# Editing a minibinder against a Blastopirellula protein

The target was a carboxypeptidase regulatory-like domain-containing protein from Blastopirellula.

Target sequence: MKTFLLTAAVLLTAVGCGSGDPNQIPVRGSVSYQGQPIDDGFVRFVPSPGVNAPVRVAQIIDGSYELEGRFALSPGAYKIEIEGFEGEDMPLSEPGQVVEQRRQILPAQYNAKSKIDPLTVSQGDSPRELDFELN

Starting binder: SGEARAIFERLKKSLDLLERLKEAGVPPEEYAGLEALVERDNAILLERYSDFIRSAEVRKEAREVYRKVRRLLNQPQ

Folding the sequences together gives this model.
Amino acid sequence: MKTFLLTAAVLLTAVGCGSGDPNQIPVRGSVSYQGQPIDDGFVRFVPSPGVNAPVRVAQIIDGSYELEGRFALSPGAYKIEIEGFEGEDMPLSEPGQVVEQRRQILPAQYNAKSKIDPLTVSQGDSPRELDFELN
Amino acid sequence: SGEARAIFERLKKSLDLLERLKEAGVPPEEYAGLEALVERDNAILLERYSDFIRSAEVRKEAREVYRKVRRLLNQPQ
Repeated sequence: MKTFLLTAAVLLTAVGCGSGDPNQIPVRGSVSYQGQPIDDGFVRFVPSPGVNAPVRVAQIIDGSYELEGRFALSPGAYKIEIEGFEGEDMPLSEPGQVVEQRRQILPAQYNAKSKIDPLTVSQGDSPRELDFELN
Repeated sequence: SGEARAIFERLKKSLDLLERLKEAGVPPEEYAGLEALVERDNAILLERYSDFIRSAEVRKEAREVYRKVRRLLNQPQ
């Protein structure tokens, strides 16, 4: 007679709180422009005046960005700047130029003159999901 | 710029070494300084030399390097 013991393995993944450094607040999300994912760009988190924190920059790869671990945000308020690029690598526009860059496609209101709502993170905050649907 | 190129080349060498040390099972405390250098160089390139890393000359390689930085520094050991 075989007795089948059903062991209920209660998997207690007790990592629901922010394990690790409470001064490291991860941020991740998606970036789209006019309904299209941005697959090449940057998301820049610039500390507001008086905030003692480094600037953090994430590359946008395949429509998403991530700052985590040692690249996570320190507590503080941040201005957000986003750049997106499209197009083929082009021949130099002037002879003697060695730098070619894909074209910036985002209006200045998302980067140089950012009007994106600023982000504030506090010590011990949970990881932040922050998606940017730009128009 | 010459500075951006020098930092980028150092970052690539640091990542190659860091990967080999991790694969060899070196204790993390013995390469913590190398991780700090990788973190610093990556930050400098993204913050001060974004035009360099997005240039046609290096852009494809720079994206691969960025993925490697994230992989090696954000994985627990």

All structures and binding outcomes here are computed predictions, not measurements.

## Round 1: R63->L/N74->Q

Predicted affinity fell sharply with R63->L/N74->Q, both in helix 3. Binder R63 had formed a salt bridge with target D40, hydrogen-bonded to the D39 backbone and rested against I61. Leucine only grazed target Q59, while Q74 preserved the contact with target E68. That pointed to position 63, without isolating it.

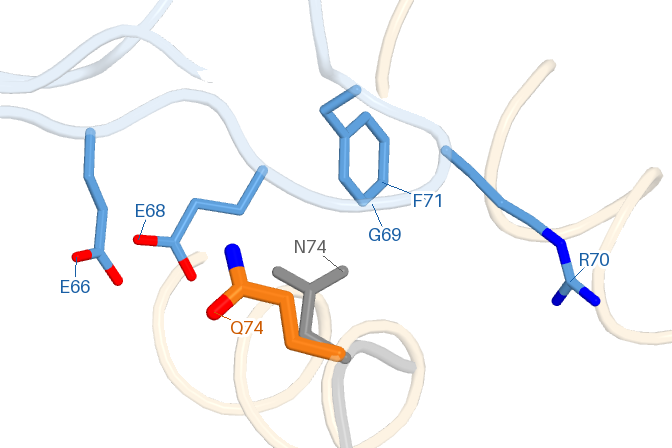
N74->Q near target E68, G69 and R70, with the old side chain gray, the new one orange and target residues blue. These views use one predicted model apiece and draw its polar contacts as dashes; the discussion ignores those that don't recur across predictions.

## Round 2: E47->Q/R70->H

E47->Q/R70->H was superior to the starting design by the score, and both edits were kept. In helix 2, Q47 lay against target V55 as glutamate had, and a neutral amide may suit that hydrophobic neighbor better. In helix 3, H70 traded a salt bridge with target E66 for packing against the aromatic F71.

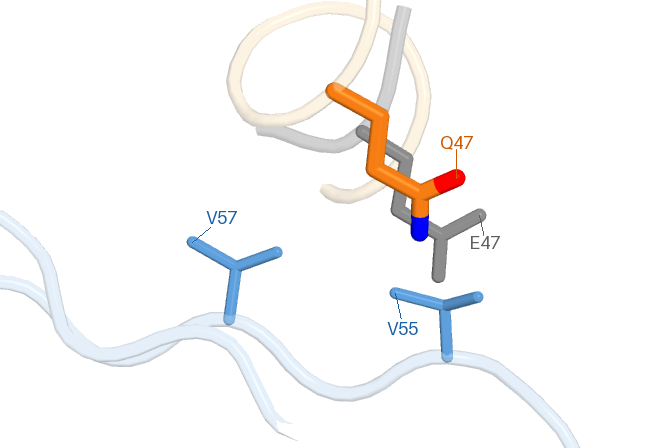
E47->Q beside target V55 and V57.

## Round 3: E35->V/E39->H

With E35->V/E39->H, the binder was far less likely to bind, by the model. These helix 2 acids had faced target arginines: E39 paired with R56 and R70, and E35 brushed R70. The variant could not be placed reliably, so lost charge complementarity was only a plausible explanation.

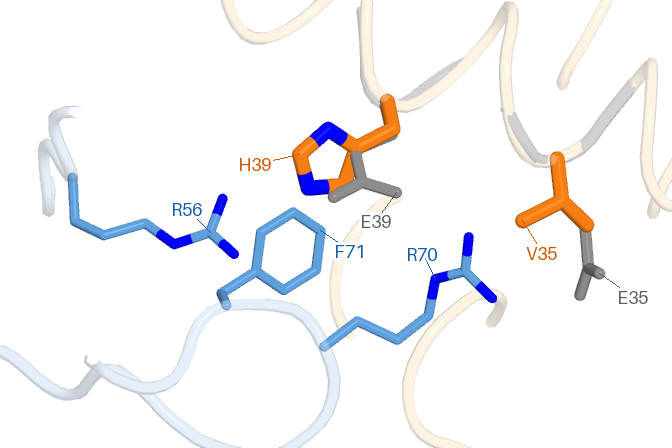
E35->V/E39->H laid onto the earlier design's pose, near target R56, R70 and F71.

## Round 4: E35->K/L73->Y

E35->K/L73->Y was predicted to be strongly deleterious, and no dependable binding arrangement emerged. Lysine may have repelled target R70, or tyrosine may have fitted poorly where binder L73 had nestled against target R70 and F71.

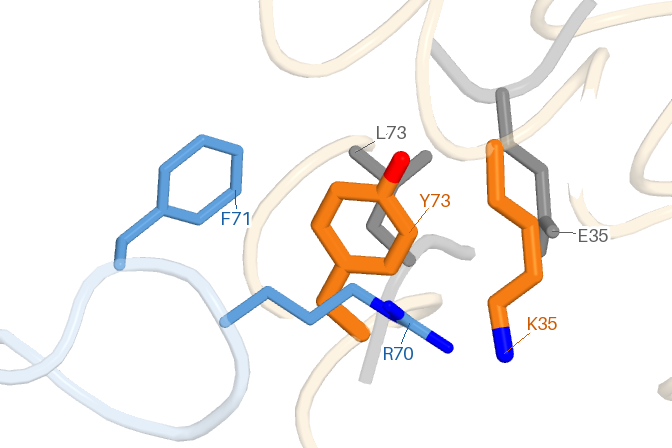
E35->K/L73->Y with target R70 and F71.

## Round 5: A36->E/L72->I

Predicted affinity rose with A36->E/L72->I, which became the best design so far. Neither position had made steady target contact, and afterward only E36 grazed target R70. Elsewhere, binder E35 regained a salt bridge to that arginine, and A56 gained a backbone hydrogen bond with target E100. Extra negative charge near the arginine may have helped, or the benefit may have been indirect.

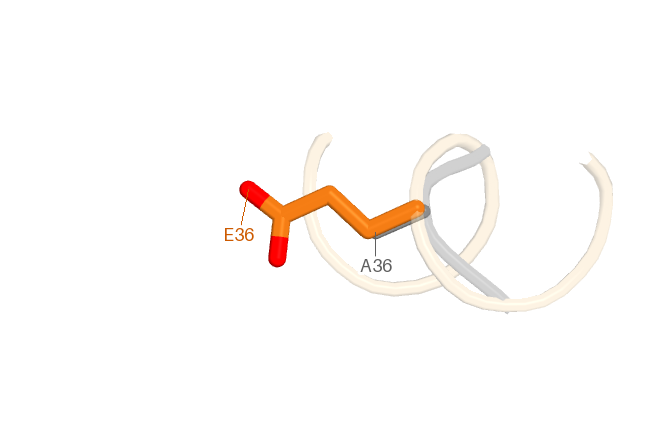
A36->E, with no target residue close enough to draw.

## Round 6: E35->Y/Y66->N

The E35->Y/Y66->N variant was predicted to bind much more weakly. Y35 still touched target R70 but could not form a salt bridge. In helix 3, Y66 had covered target A58, Q59 and I61 and hydrogen-bonded to the Q59 backbone, whereas the smaller asparagine reached only Q59. Either loss could have mattered.

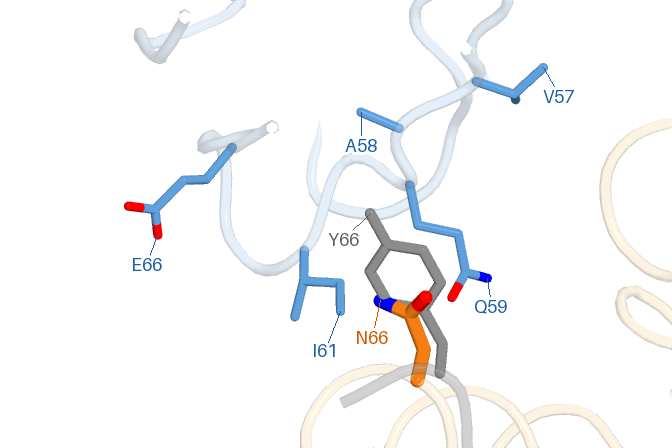
Y66->N near target A58, Q59 and I61.

## Round 7: L46->I/A62->I

L46->I/A62->I was far inferior by the score. In helix 2, L46 had spanned target F42, V57 and Q59, but isoleucine retained only V57. Binder position 62 stayed marginal to the interface. Isoleucine branches closer to the backbone than leucine, which may have limited its reach across the target's strands.

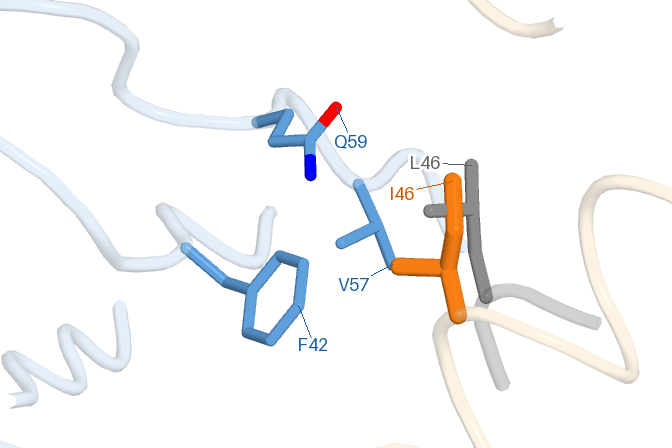
L46->I with target F42, V57 and Q59.

## Round 8: I53->L/N74->F

I53->L/N74->F brought a large fall in predicted affinity. Binder position 53, in helix 2, lost its packing against target F42. Binder N74 had hydrogen-bonded to the backbone of target E68 and R70; phenylalanine lay against that loop, but its ring could not supply those bonds.

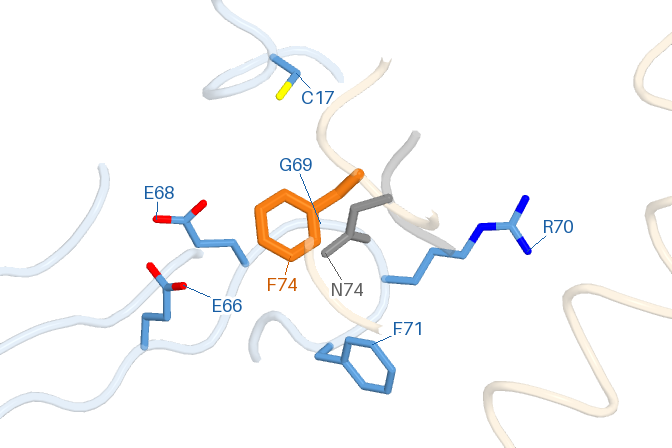
N74->F near target E68, G69 and R70.

## Round 9: E39->D/A56->M

E39->D/A56->M was predicted to be deleterious. The shorter D39 lost the salt bridge to target R70, suggesting that reach mattered as well as charge. In the binder's loop, M56 added contacts with target V99 and Q101, but nearby binder R54 lost hydrogen bonds to target Q101 and R102, perhaps through crowding.

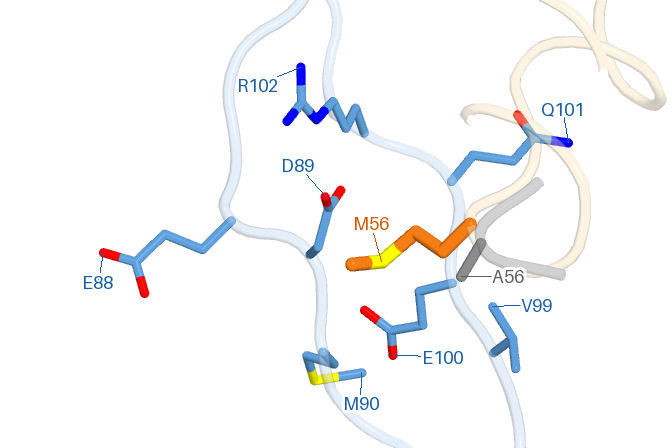
A56->M among target D89, V99, E100 and Q101.

## Round 10: K60->E/R63->Q

K60->E/R63->Q, in helix 3, was predicted to bind more tightly and was carried forward. Binder position 60 made no steady target contact before or after. Q63 gave up a hydrogen bond to the target's D39 backbone but stayed against I61, unlike the leucine in round 1. Arginine thus appeared dispensable there, though the contacts did not explain the gain.

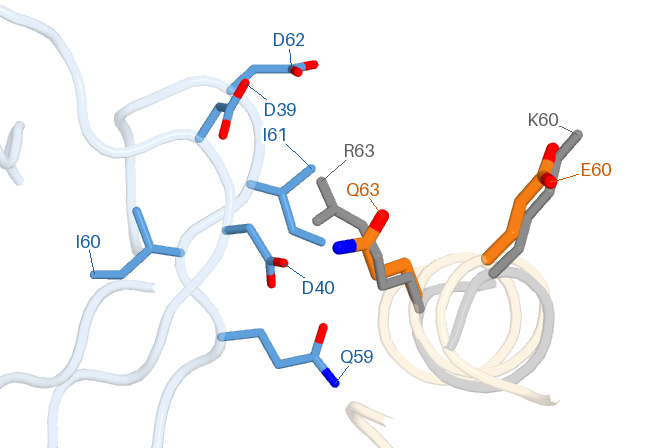
K60->E/R63->Q near target D39, D40 and I61.

## Round 11: E35->D/N74->S

By the model, E35->D/N74->S made binding much less likely. D35 kept the salt bridge to target R70. S74 still bonded to the target backbone at E68 but no longer at R70, and binder R54 came away from target F42. Serine may have been too small to bridge the loop as asparagine had.

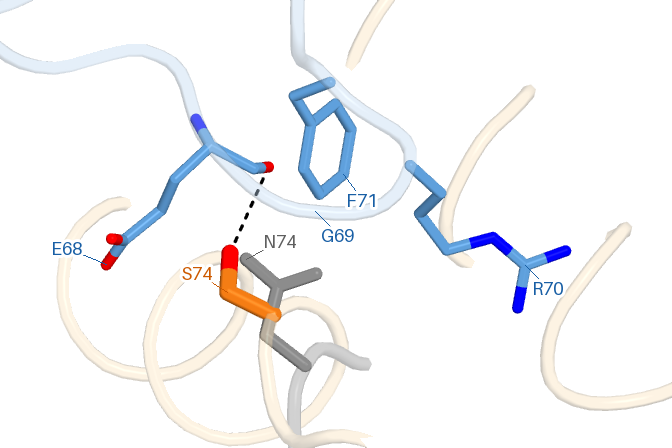
N74->S beside target E68, G69 and R70.

## Round 12: E36->D/L73->F

E36->D/L73->F was inferior by the score to the best design so far. D36 gained a salt bridge with target R70, and F73 still lay against target R70 and F71. However, binder N74 lost its hydrogen bonds to the target backbone, and Y66 switched its bond from target Q59 to E66. The bulkier ring may have displaced helix 3.

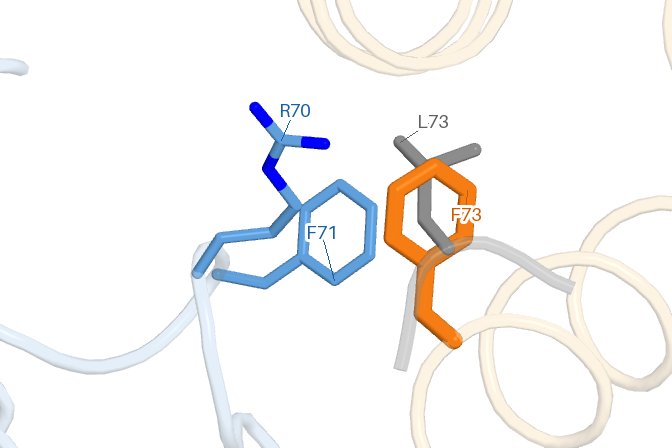
L73->F against target R70 and F71.

## Round 13: E36->D/Y66->Q

Predicted affinity fell with E36->D/Y66->Q. Of tyrosine's contacts, glutamine retained only target I61. D36 again paired with target R70, and binder N74 again lost its bonds to the target backbone. That repetition suggested that the shared aspartate, rather than F73, might have disturbed those bonds in round 12.

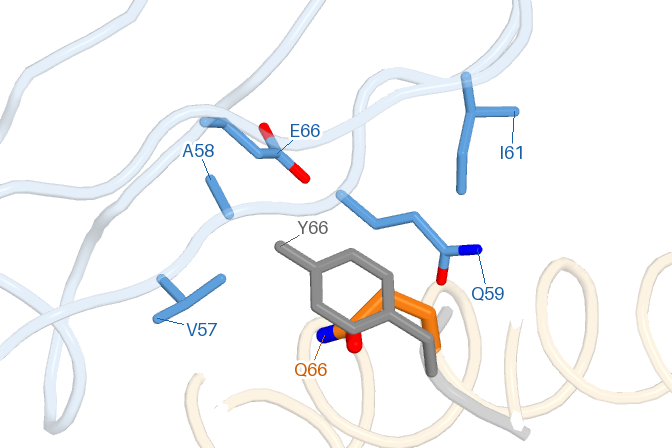
Y66->Q near target A58, Q59 and I61.

## Round 14: D51->N/N74->R

Weaker binding was predicted for D51->N/N74->R. In helix 2, N51 removed a negative charge near target E94 but lost a backbone hydrogen bond to target Q101. R74 formed salt bridges with target E66 and E68 in place of asparagine's bonds to the target backbone. The new charge pairs apparently did not cover the losses.

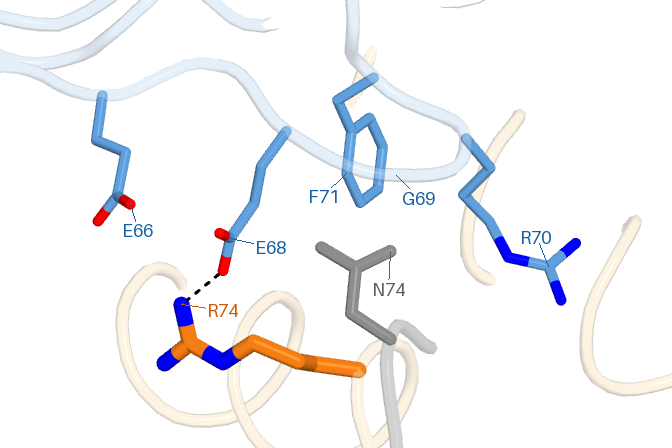
N74->R near target E66, E68 and R70.

## Round 15: N42->H/R67->Q

N42->H/R67->Q was predicted to be highly deleterious. H42, in helix 2, settled against target F71, while Q67, in helix 3, kept touching target I61 but lost the salt bridge to D62. Binder Y66 also lost its contact with target A58 and its hydrogen bond to Q59, and binder S50 left target F42. Either the missing charge or the added ring could have been responsible.

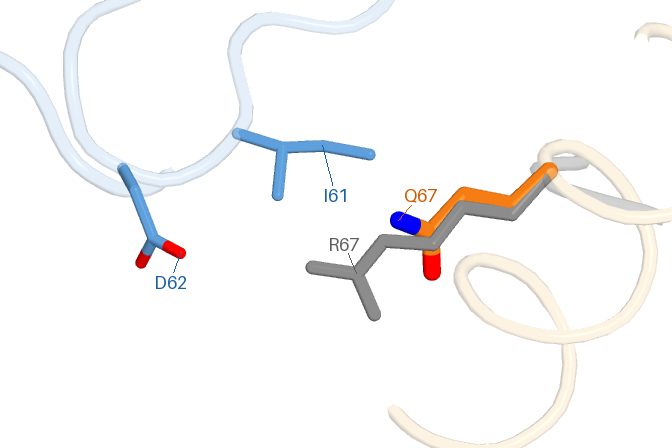
R67->Q beside target I61 and D62.

## Round 16: Q47->N/D51->N

Q47->N/D51->N was predicted to be roughly neutral and was not kept. The shorter N47 lost a hydrogen bond to the target's V55 backbone. N51 shed the like charge near target E94 and this time held its backbone bond to target Q101. Loss and relief may have cancelled out.

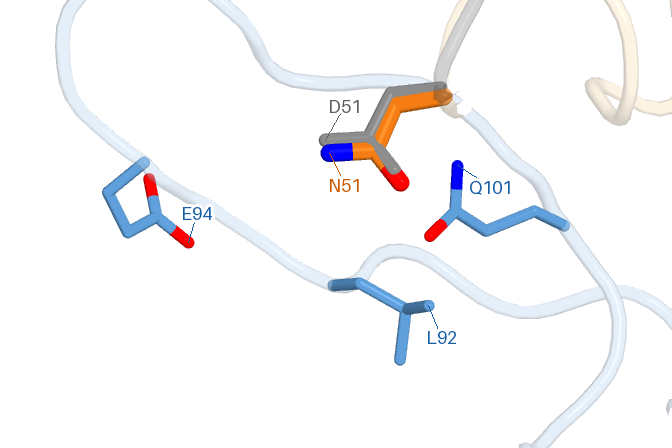
D51->N near target L92, E94 and Q101.

## What this target wants from a binder

The best design overall combined E47->Q/R70->H, A36->E/L72->I and K60->E/R63->Q, and was far superior to the start by the score.

Final binder: SGEARAIFERLKKSLDLLERLKEAGVPPEEYAGLEELVERDNAILLQRYSDFIRSAEVREEAQEVYRKVHRILNQPQ

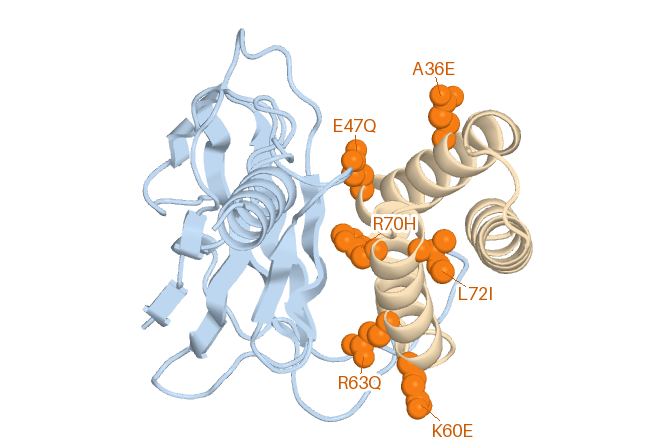
The final complex, with the target pale blue, the binder pale orange and the changed side chains as orange spheres.

Because edits came in pairs, individual preferences remain inferences. Over the target's strands, the predictions favor closely fitted hydrophobic side chains: binder L46 and I53 on target F42, and an aromatic Y66 across target A58, Q59 and I61. Binder V69, H70 and L73 gather around target F71.

Around that core, they favor binder glutamates at 35 and 39 facing target R70, and arginines at 59 and 67 facing target D89 and D62. Neutral glutamines suit binder positions 47 and 63. Binder R54, a small A56 and the amide of N74 hold the backbone of the target's loops.

The predictions argue against removing or shortening those glutamates, shrinking Y66, swapping leucine and isoleucine at 46 or 53, enlarging A56 or L73, and replacing N74. New salt bridges did not raise predicted affinity in variants that lost N74's hydrogen bonds.